Scientist: The target is a DUF4143 domain-containing protein from Mycobacteriaceae.

Target sequence: MSAPASAITPGASAAAAVADHLGRFTYRWTNESELQQAIWSVLQSRFVAERERALSRRDRPDFIVDVDGVSVALEVKVAGARNAVLRQLGRYAEHDIVDAIVLASSRRVLAGGIPAAIHGKPVLAIYLGGLL

Starting minibinder: QGKIRVVFLENAKGEPVALAFKMSASREKIIAMMKEAGVSEEQQERVLRAIEANPNKDLLRVPNPGQ

Co-folded model of the target and the binder:
């Protein structure tokens, strides 16, 4: 049970469902393509999802995941500066079809610094680990 | 050569593991990945046999016995 969440929204619930499912697995991989393929396979075990769906000429989340009609943009990051990642997620949040955002990162520092909402849309960051 | 295989398996604690590696990955690399995930030696052998028996499959599921 999450905290007594008096304000759980459909977007927040969908983001949590995606994050919870991804977080059940221990991932082993060597590069970003391998991690993305593992995540794709994990997503397909429970959700209807699309890879690399362009929302615009500039905005293409790694995945769009449908959770009972709620659309979650999922971005996978193995590297990159937090501010660049935040700007990217902010662009995704501007699209009406994006109800919530999940950031899955192999870097704990990156996952730990993400706000809970961007442009009023829930954001959930998880650390996937990697080779320990 | 660039094709990626994903293997779903369980570690010794019964926790789910997703391994991803290129089809060209060495046996030693795959074993190292499994050891780092806490996969038992017996399960490692089952996974390696499943890979050998299914050389062209992109996705394999190798549960612990009794599942």
């Amino acid at each position: 049970m999450s905290a007594p969440a008096s304000a759980i929204t459909p977007g927040a619930s969908a983001a949590a469902a995606v994050a919870d499912h991804l977080g059940r697995f221990t991932y082993r991989w060597t590069n970003e393509s391998e991690l993305q393929q593992a995540i794709w396979s994990v997503l397909q075990s429970r959700f209807v999802a699309e890879r690399e769906r362009a929302l615009s000429r500039r905005d293409r989340p790694d995945f769009i995941v449908d959770v009972d009609g709620v659309s979650v943009a999922l971005e996978v990051k193995v590297a990159g500066a937090r501010n660049a990642v935040l700007r990217q997620l902010g662009r995704y949040a501007e699209h009406d079809i994006v109800d919530a955002i999940v950031l899955a990162s192999s870097r704990r520092v990156l996952a730990g610094g993400i706000p809970a909402a961007i442009h009023g849309k829930p954001v959930l960051a998880i650390y996937l680990g990697g080779l320990l | 050569q660039g094709k990626i295989r994903v293997v779903f398996l369980e570690n010794a604690k019964g926790e789910p593991v997703a391994l991803a590696f290129k089809m060209s990955a060495s046996r030693e690399k795959i074993i190292a990945m499994m050891k780092e995930a806490g996969v038992s030696e017996e399960q490692q052998e089952r996974v390696l046999r499943a890979i050998e028996a299914n050389p062209n499959k992109d996705l394999l599921r190798v549960p612990n016995p009794g599942q």

All structures and binding effects here are computed rather than measured.

What's A18S in the binder likely to do to binding?

Colleague: Likely diminish it greatly. A18, on the binder's second strand, forms backbone hydrogen bonds with target T26 and R28 and rests against Y27. With serine, no reliable complex is predicted. A hydroxyl may be costly to bury in these largely nonpolar surroundings.

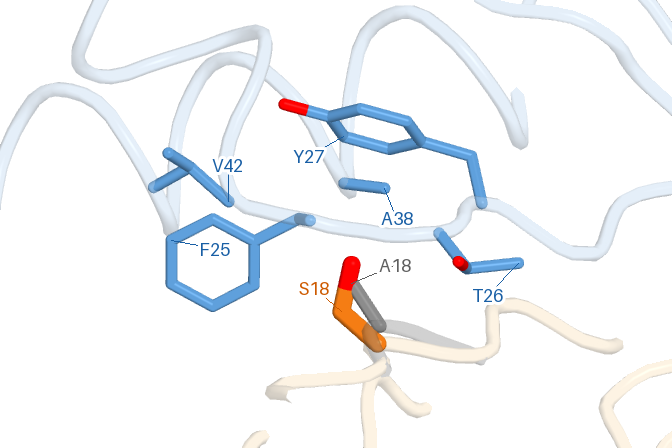
A18S laid onto the earlier pose, with the old side chain gray, the new one orange and target residues, including F25, T26 and Y27, blue. Each close-up shows one of several predicted models, with close polar atoms joined by dashes; a bond that most other predictions lack is treated as absent in the text.

Scientist: Does the L19F variant bind more tightly than the best design so far?

Colleague: No, far less tightly, by prediction. Both side chains lie against target R28, but with phenylalanine, binder E36 loses its contacts with R28 and binder M33 leaves target W29. The ring may disturb how the binder's first helix sits beside the strand.

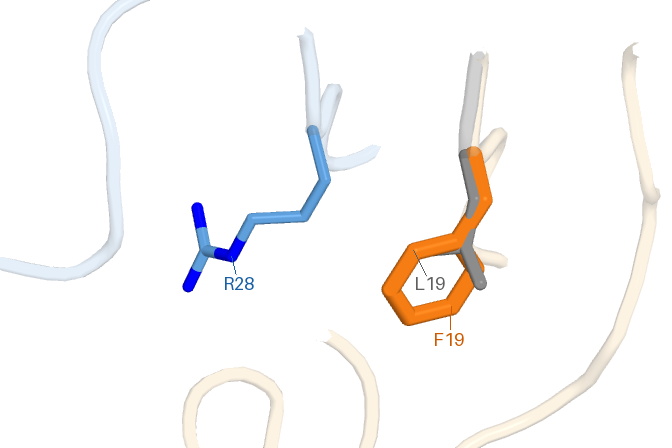
L19F beside target R28.

Scientist: Compare I4M/A18I/A37S with the best design so far: which binds more tightly?

Colleague: The existing design is predicted to. On the first strand, M4 keeps isoleucine's contacts with target S33, E34 and Q37. I18 preserves the strand pairing and additionally reaches target F25, A38 and V42, while S37, in the first helix, gains a hydrogen bond to target R28. The added contacts don't explain the decline, and no single mutation can be blamed.

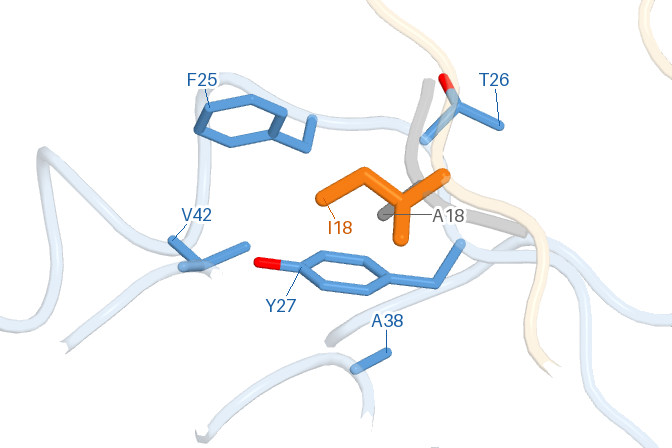
A18I among target F25, Y27, A38 and V42.

Scientist: How would you describe the impact of A37K on binding?

Colleague: Strongly negative, most likely. Binder A37 only grazes target T26 and R28, and lysine leaves no dependable binding arrangement. A long, positively charged side chain may be crowded there or repelled by the arginine.

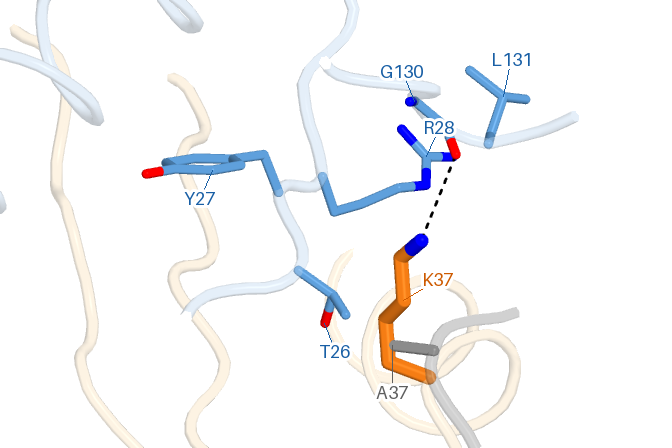
A37K near target T26, Y27 and R28.

Scientist: What would A18L/M33G/A37L do to binding?

Colleague: Probably weaken it. L18 trades contact with target Y27 for F25, A38 and V42, and L37 settles against target T26 and R28. But glycine removes most of M33's contact with target R28 and W29, and binder E36 loses its hydrogen bond to R28. Glycine could also loosen the helix, though the effects can't be separated.

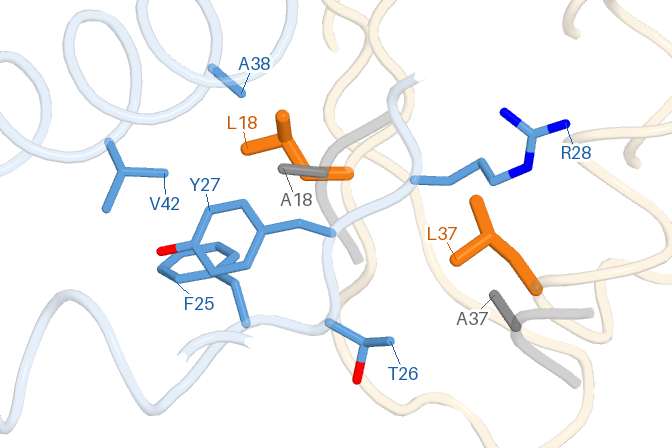
A18L and A37L with target F25, T26, R28, A38 and V42.

Scientist: Does F8Y/L19M/K22G bind more tightly than the best design so far?

Colleague: No, about as tightly in the prediction, so the starting design stays. On the first strand, Y8 keeps phenylalanine's contacts with target F25, S41 and V42 and adds hydrogen bonds to the latter two. M19 still meets target R28. G22 retains the hydrogen bond to target E34, which uses the binder's backbone and needs no lysine side chain.

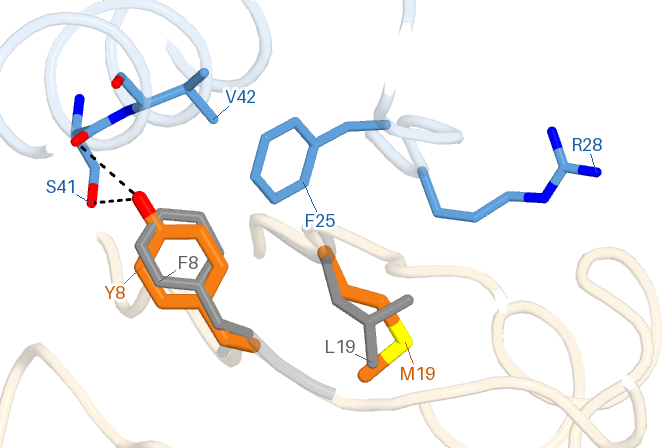
F8Y and L19M with target F25, R28, S41 and V42.

Scientist: Which binds more tightly, the L59H variant or the best design so far?

Colleague: The prediction favors the existing design. Position 59, on the binder's third strand, only brushes target S41 with either residue, so the contacts offer no explanation. Histidine may suit the binder's own packing less well.

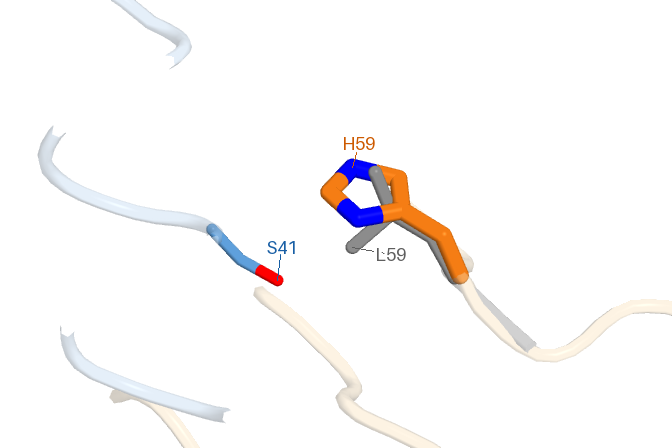
L59H near target S41.

Scientist: What's the impact of F8P/P16L/V17Q?

Colleague: Very negative, most likely. P8 retains only a faint contact with target F25. L16 keeps proline's contacts with target R24, F25 and T26, while Q17 swaps valine's packing against T26 for a hydrogen bond to R28. The binder shifts, and its M33 and E36 lose contacts with target W29 and R28, respectively. Proline lacks a backbone NH and may distort the first strand.

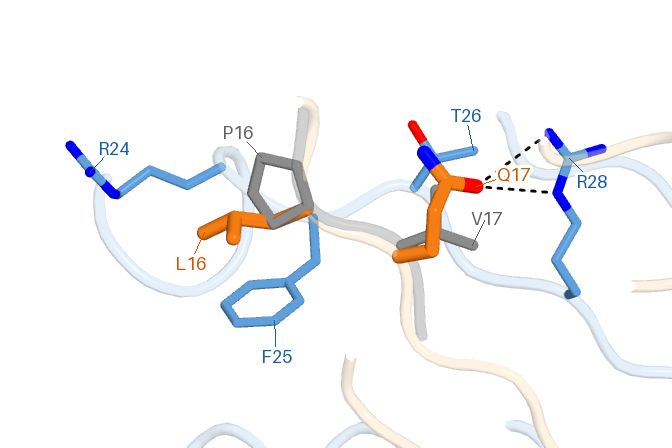
P16L and V17Q with target R24, F25, T26 and R28.

Scientist: What's L19G/E36Q/R61W likely to do?

Colleague: Likely reduce binding sharply, with no credible complex emerging. Binder L19 and E36 both meet target R28; glycine removes one side chain, and glutamine removes the other's complementary charge. Tryptophan also puts a large ring on the third strand, where R61 skims target S45. Any of these could contribute.

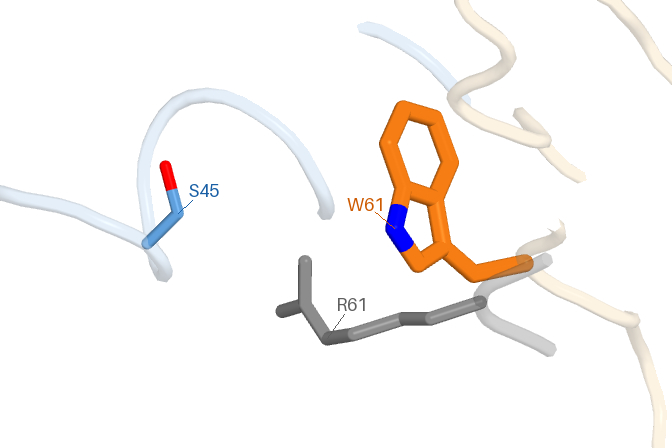
R61W laid onto the earlier pose near target S45.

Scientist: Does V6I/L19F/L59M bind more tightly than the best design so far?

Colleague: No, it's predicted to bind much less tightly, and its placement is uncertain. Isoleucine enlarges V6, which sits against Q37, A38 and S41 on the target helix, and methionine replaces L59 near target S41. Since L19F fares badly alone, it could account for the loss without either.

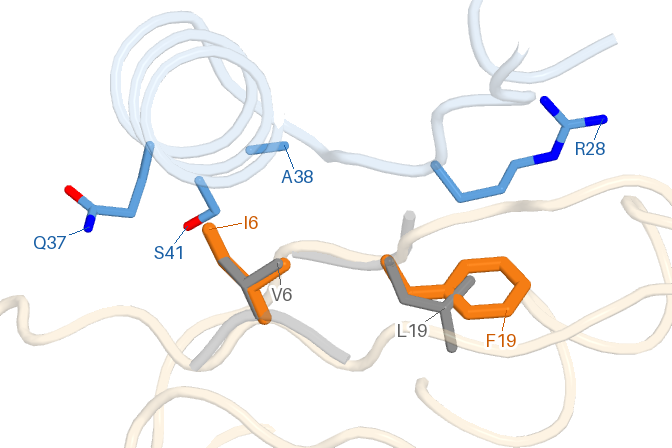
V6I and L19F laid onto the earlier pose with target R28, Q37, A38 and S41.

Scientist: Compare F8P/P16I/E36N with the best design so far: which binds more tightly?

Colleague: The existing design, by a wide predicted margin. The variant has no trustworthy pose. Proline again replaces the ring that covers target F25, S41 and V42, isoleucine changes the start of the pairing strand, and asparagine removes a negative charge beside target R28. Both F8P variants fare badly, but neither isolates it.

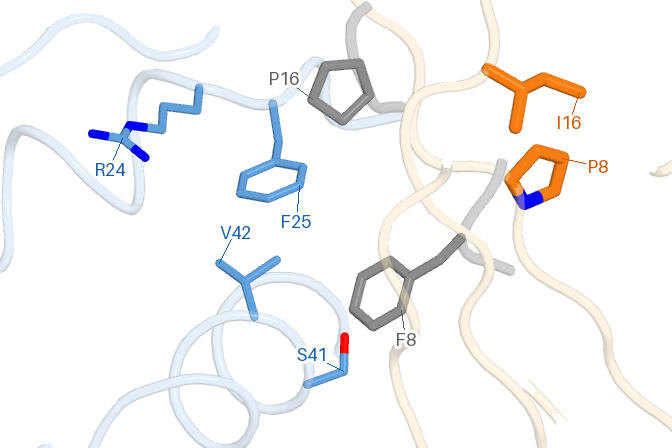
F8P and P16I with target R24, F25, S41 and V42.

Scientist: How would you describe the effect of A18G/A37I/R61H?

Colleague: Most likely a large loss, again without a convincing complex. Glycine removes the methyl group against target Y27 and may make the pairing strand too flexible. Isoleucine adds bulk near target T26 and R28, and histidine shortens the side chain near target S45. Their shares are unknown.

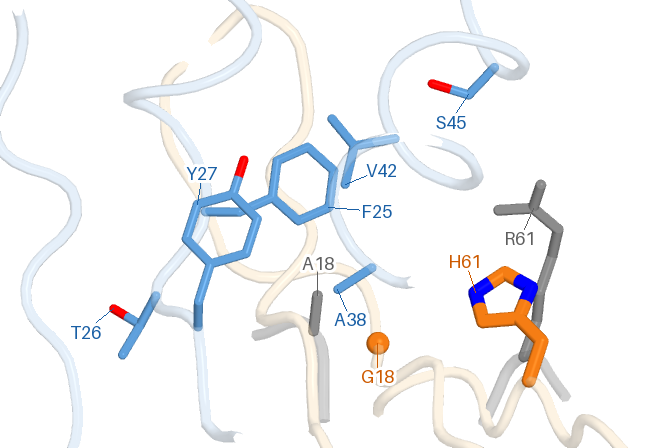
A18G and R61H laid onto the earlier pose with target F25, Y27, V42 and S45.

Scientist: What's F8K likely to do to binding?

Colleague: Likely next to nothing, so it isn't kept. Lysine gives up the ring's packing against target F25, S41 and V42 and instead hydrogen-bonds to the backbone of S41. That suggests this position doesn't need an aromatic residue.

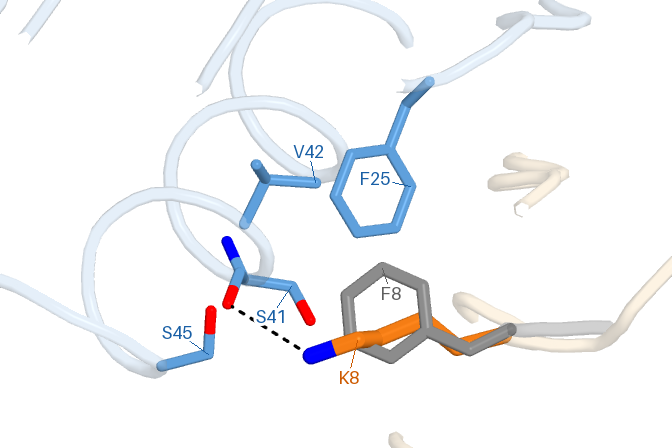
F8K near target F25, S41 and V42.

Scientist: Does F8Y alone bind more tightly than the best design so far?

Colleague: No, the prediction is much weaker binding. Tyrosine keeps the packing against target F25, S41 and V42 and adds hydrogen bonds to the backbone of S41 and V42, so the contacts don't account for it. Alongside L19M/K22G it made a further hydrogen bond to S41 and the variant held level, so its effect may depend on the rest of the binder.

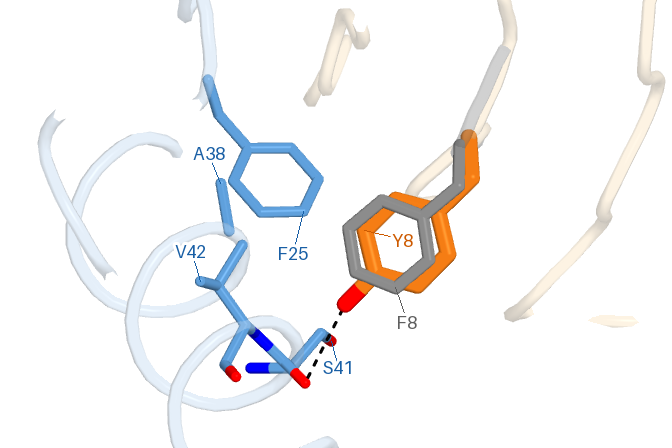
F8Y with target F25, A38, S41 and V42.

Scientist: Which binds more tightly, Q43L/R49K/A50E or the best design so far?

Colleague: The variant is predicted to, and it becomes the best design so far. All three positions lie in the binder's second helix, with no persistent target contact before or after. The benefit may be indirect, through helix stability or a less positive net charge, and can't be assigned to one mutation.

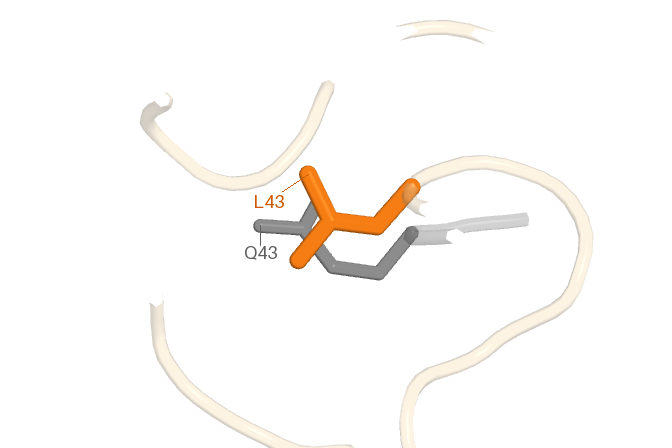
Q43L, with no target residue close enough to be drawn.

Scientist: On that new background, what's the impact of V6M/F8H/F21L?

Colleague: Strongly negative, most likely, with no reliable pose. Methionine lengthens the side chain against target Q37, A38 and S41, and histidine puts a more polar ring by target F25 and V42. Binder F21 hardly reaches target E34, so leucine there may matter more to the fold. The cause remains unresolved.

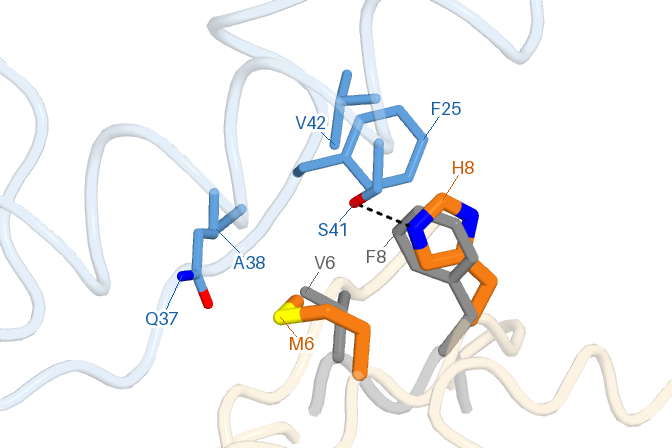
V6M and F8H with target F25, Q37, A38, S41 and V42.

Scientist: What would F8I do to binding?

Colleague: Likely enhance it, and it's carried forward with Q43L/R49K/A50E. Isoleucine keeps only the contact with target S41, giving up F25 and V42. Binder P16 picks up target R24, while binder K22 and K29 lose hydrogen bonds to target E34 and T30, respectively. The contacts alone don't explain the gain; a compact, beta-branched residue may suit this strand better.

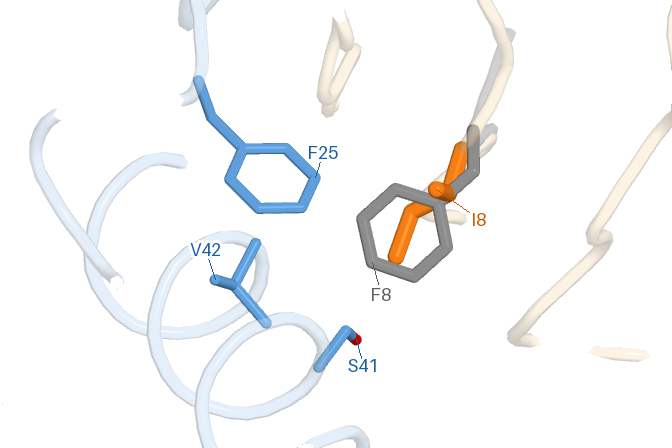
F8I near target F25, S41 and V42.

Scientist: Does V6A/F21Y/E36R bind more tightly than the best design so far?

Colleague: No, less tightly, according to the prediction. A6 keeps target Q37 but loses A38 and S41. Y21 still only grazes target E34, and R36 puts a positive charge near target R28, which glutamate touched only lightly on this background. Binder I4, I8 and A20 gain contacts with the target helix, while binder P16 loses target R24. Poorer filling at position 6 or charge repulsion could be responsible.

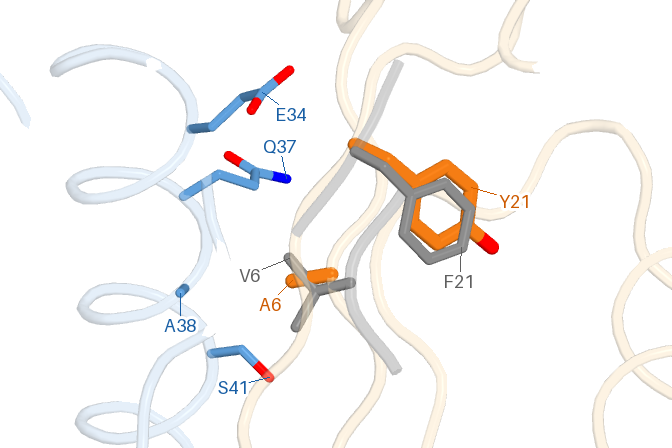
V6A and F21Y with target E34, Q37, A38 and S41.

Scientist: Which design comes out best overall?

Colleague: The one carrying F8I/Q43L/R49K/A50E. It has a confidently modelled interface and is predicted to bind far better than the starting design.

Final sequence: QGKIRVVILENAKGEPVALAFKMSASREKIIAMMKEAGVSEELQERVLKEIEANPNKDLLRVPNPGQ

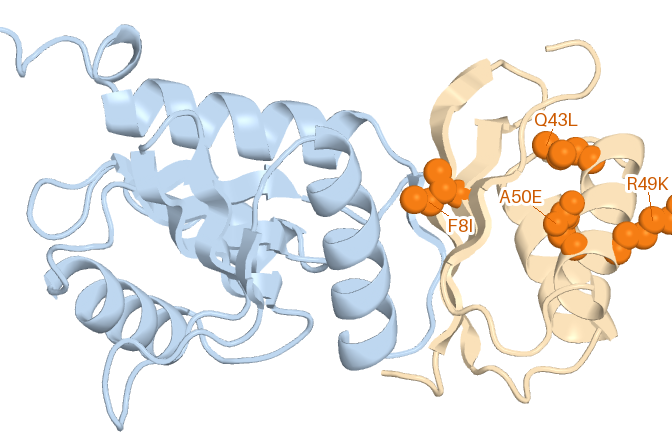
The final complex, with the target pale blue, the binder pale orange and side chains that differ from the start as orange spheres.

Scientist: What does this target want from a binder?

Colleague: The predictions favor a strand that pairs with target T26 and R28 through the backbone of binder P16, A18 and A20. Small, nonpolar alanine does best at 18: serine alone is very damaging, and variants with glycine or larger residues also fall behind. Binder L19 and M33 supply flexible, nonaromatic packing against target R28. Near that arginine, the predictions argue against phenylalanine at 19 and lysine at 37.

Against the target helix, they favor aliphatic side chains: binder I4 on S33, E34 and Q37, V6 on Q37, A38 and S41, and I8 and L59 on S41, whose backbone also accepts a hydrogen bond from binder R61. Histidine at 59 and tyrosine alone at 8 are disfavored, as are proline at 8 and resizing V6, though those two appear only in combinations. Extra contacts don't reliably improve predicted binding, whereas changes in the binder's second helix can help without any steady contact with the target.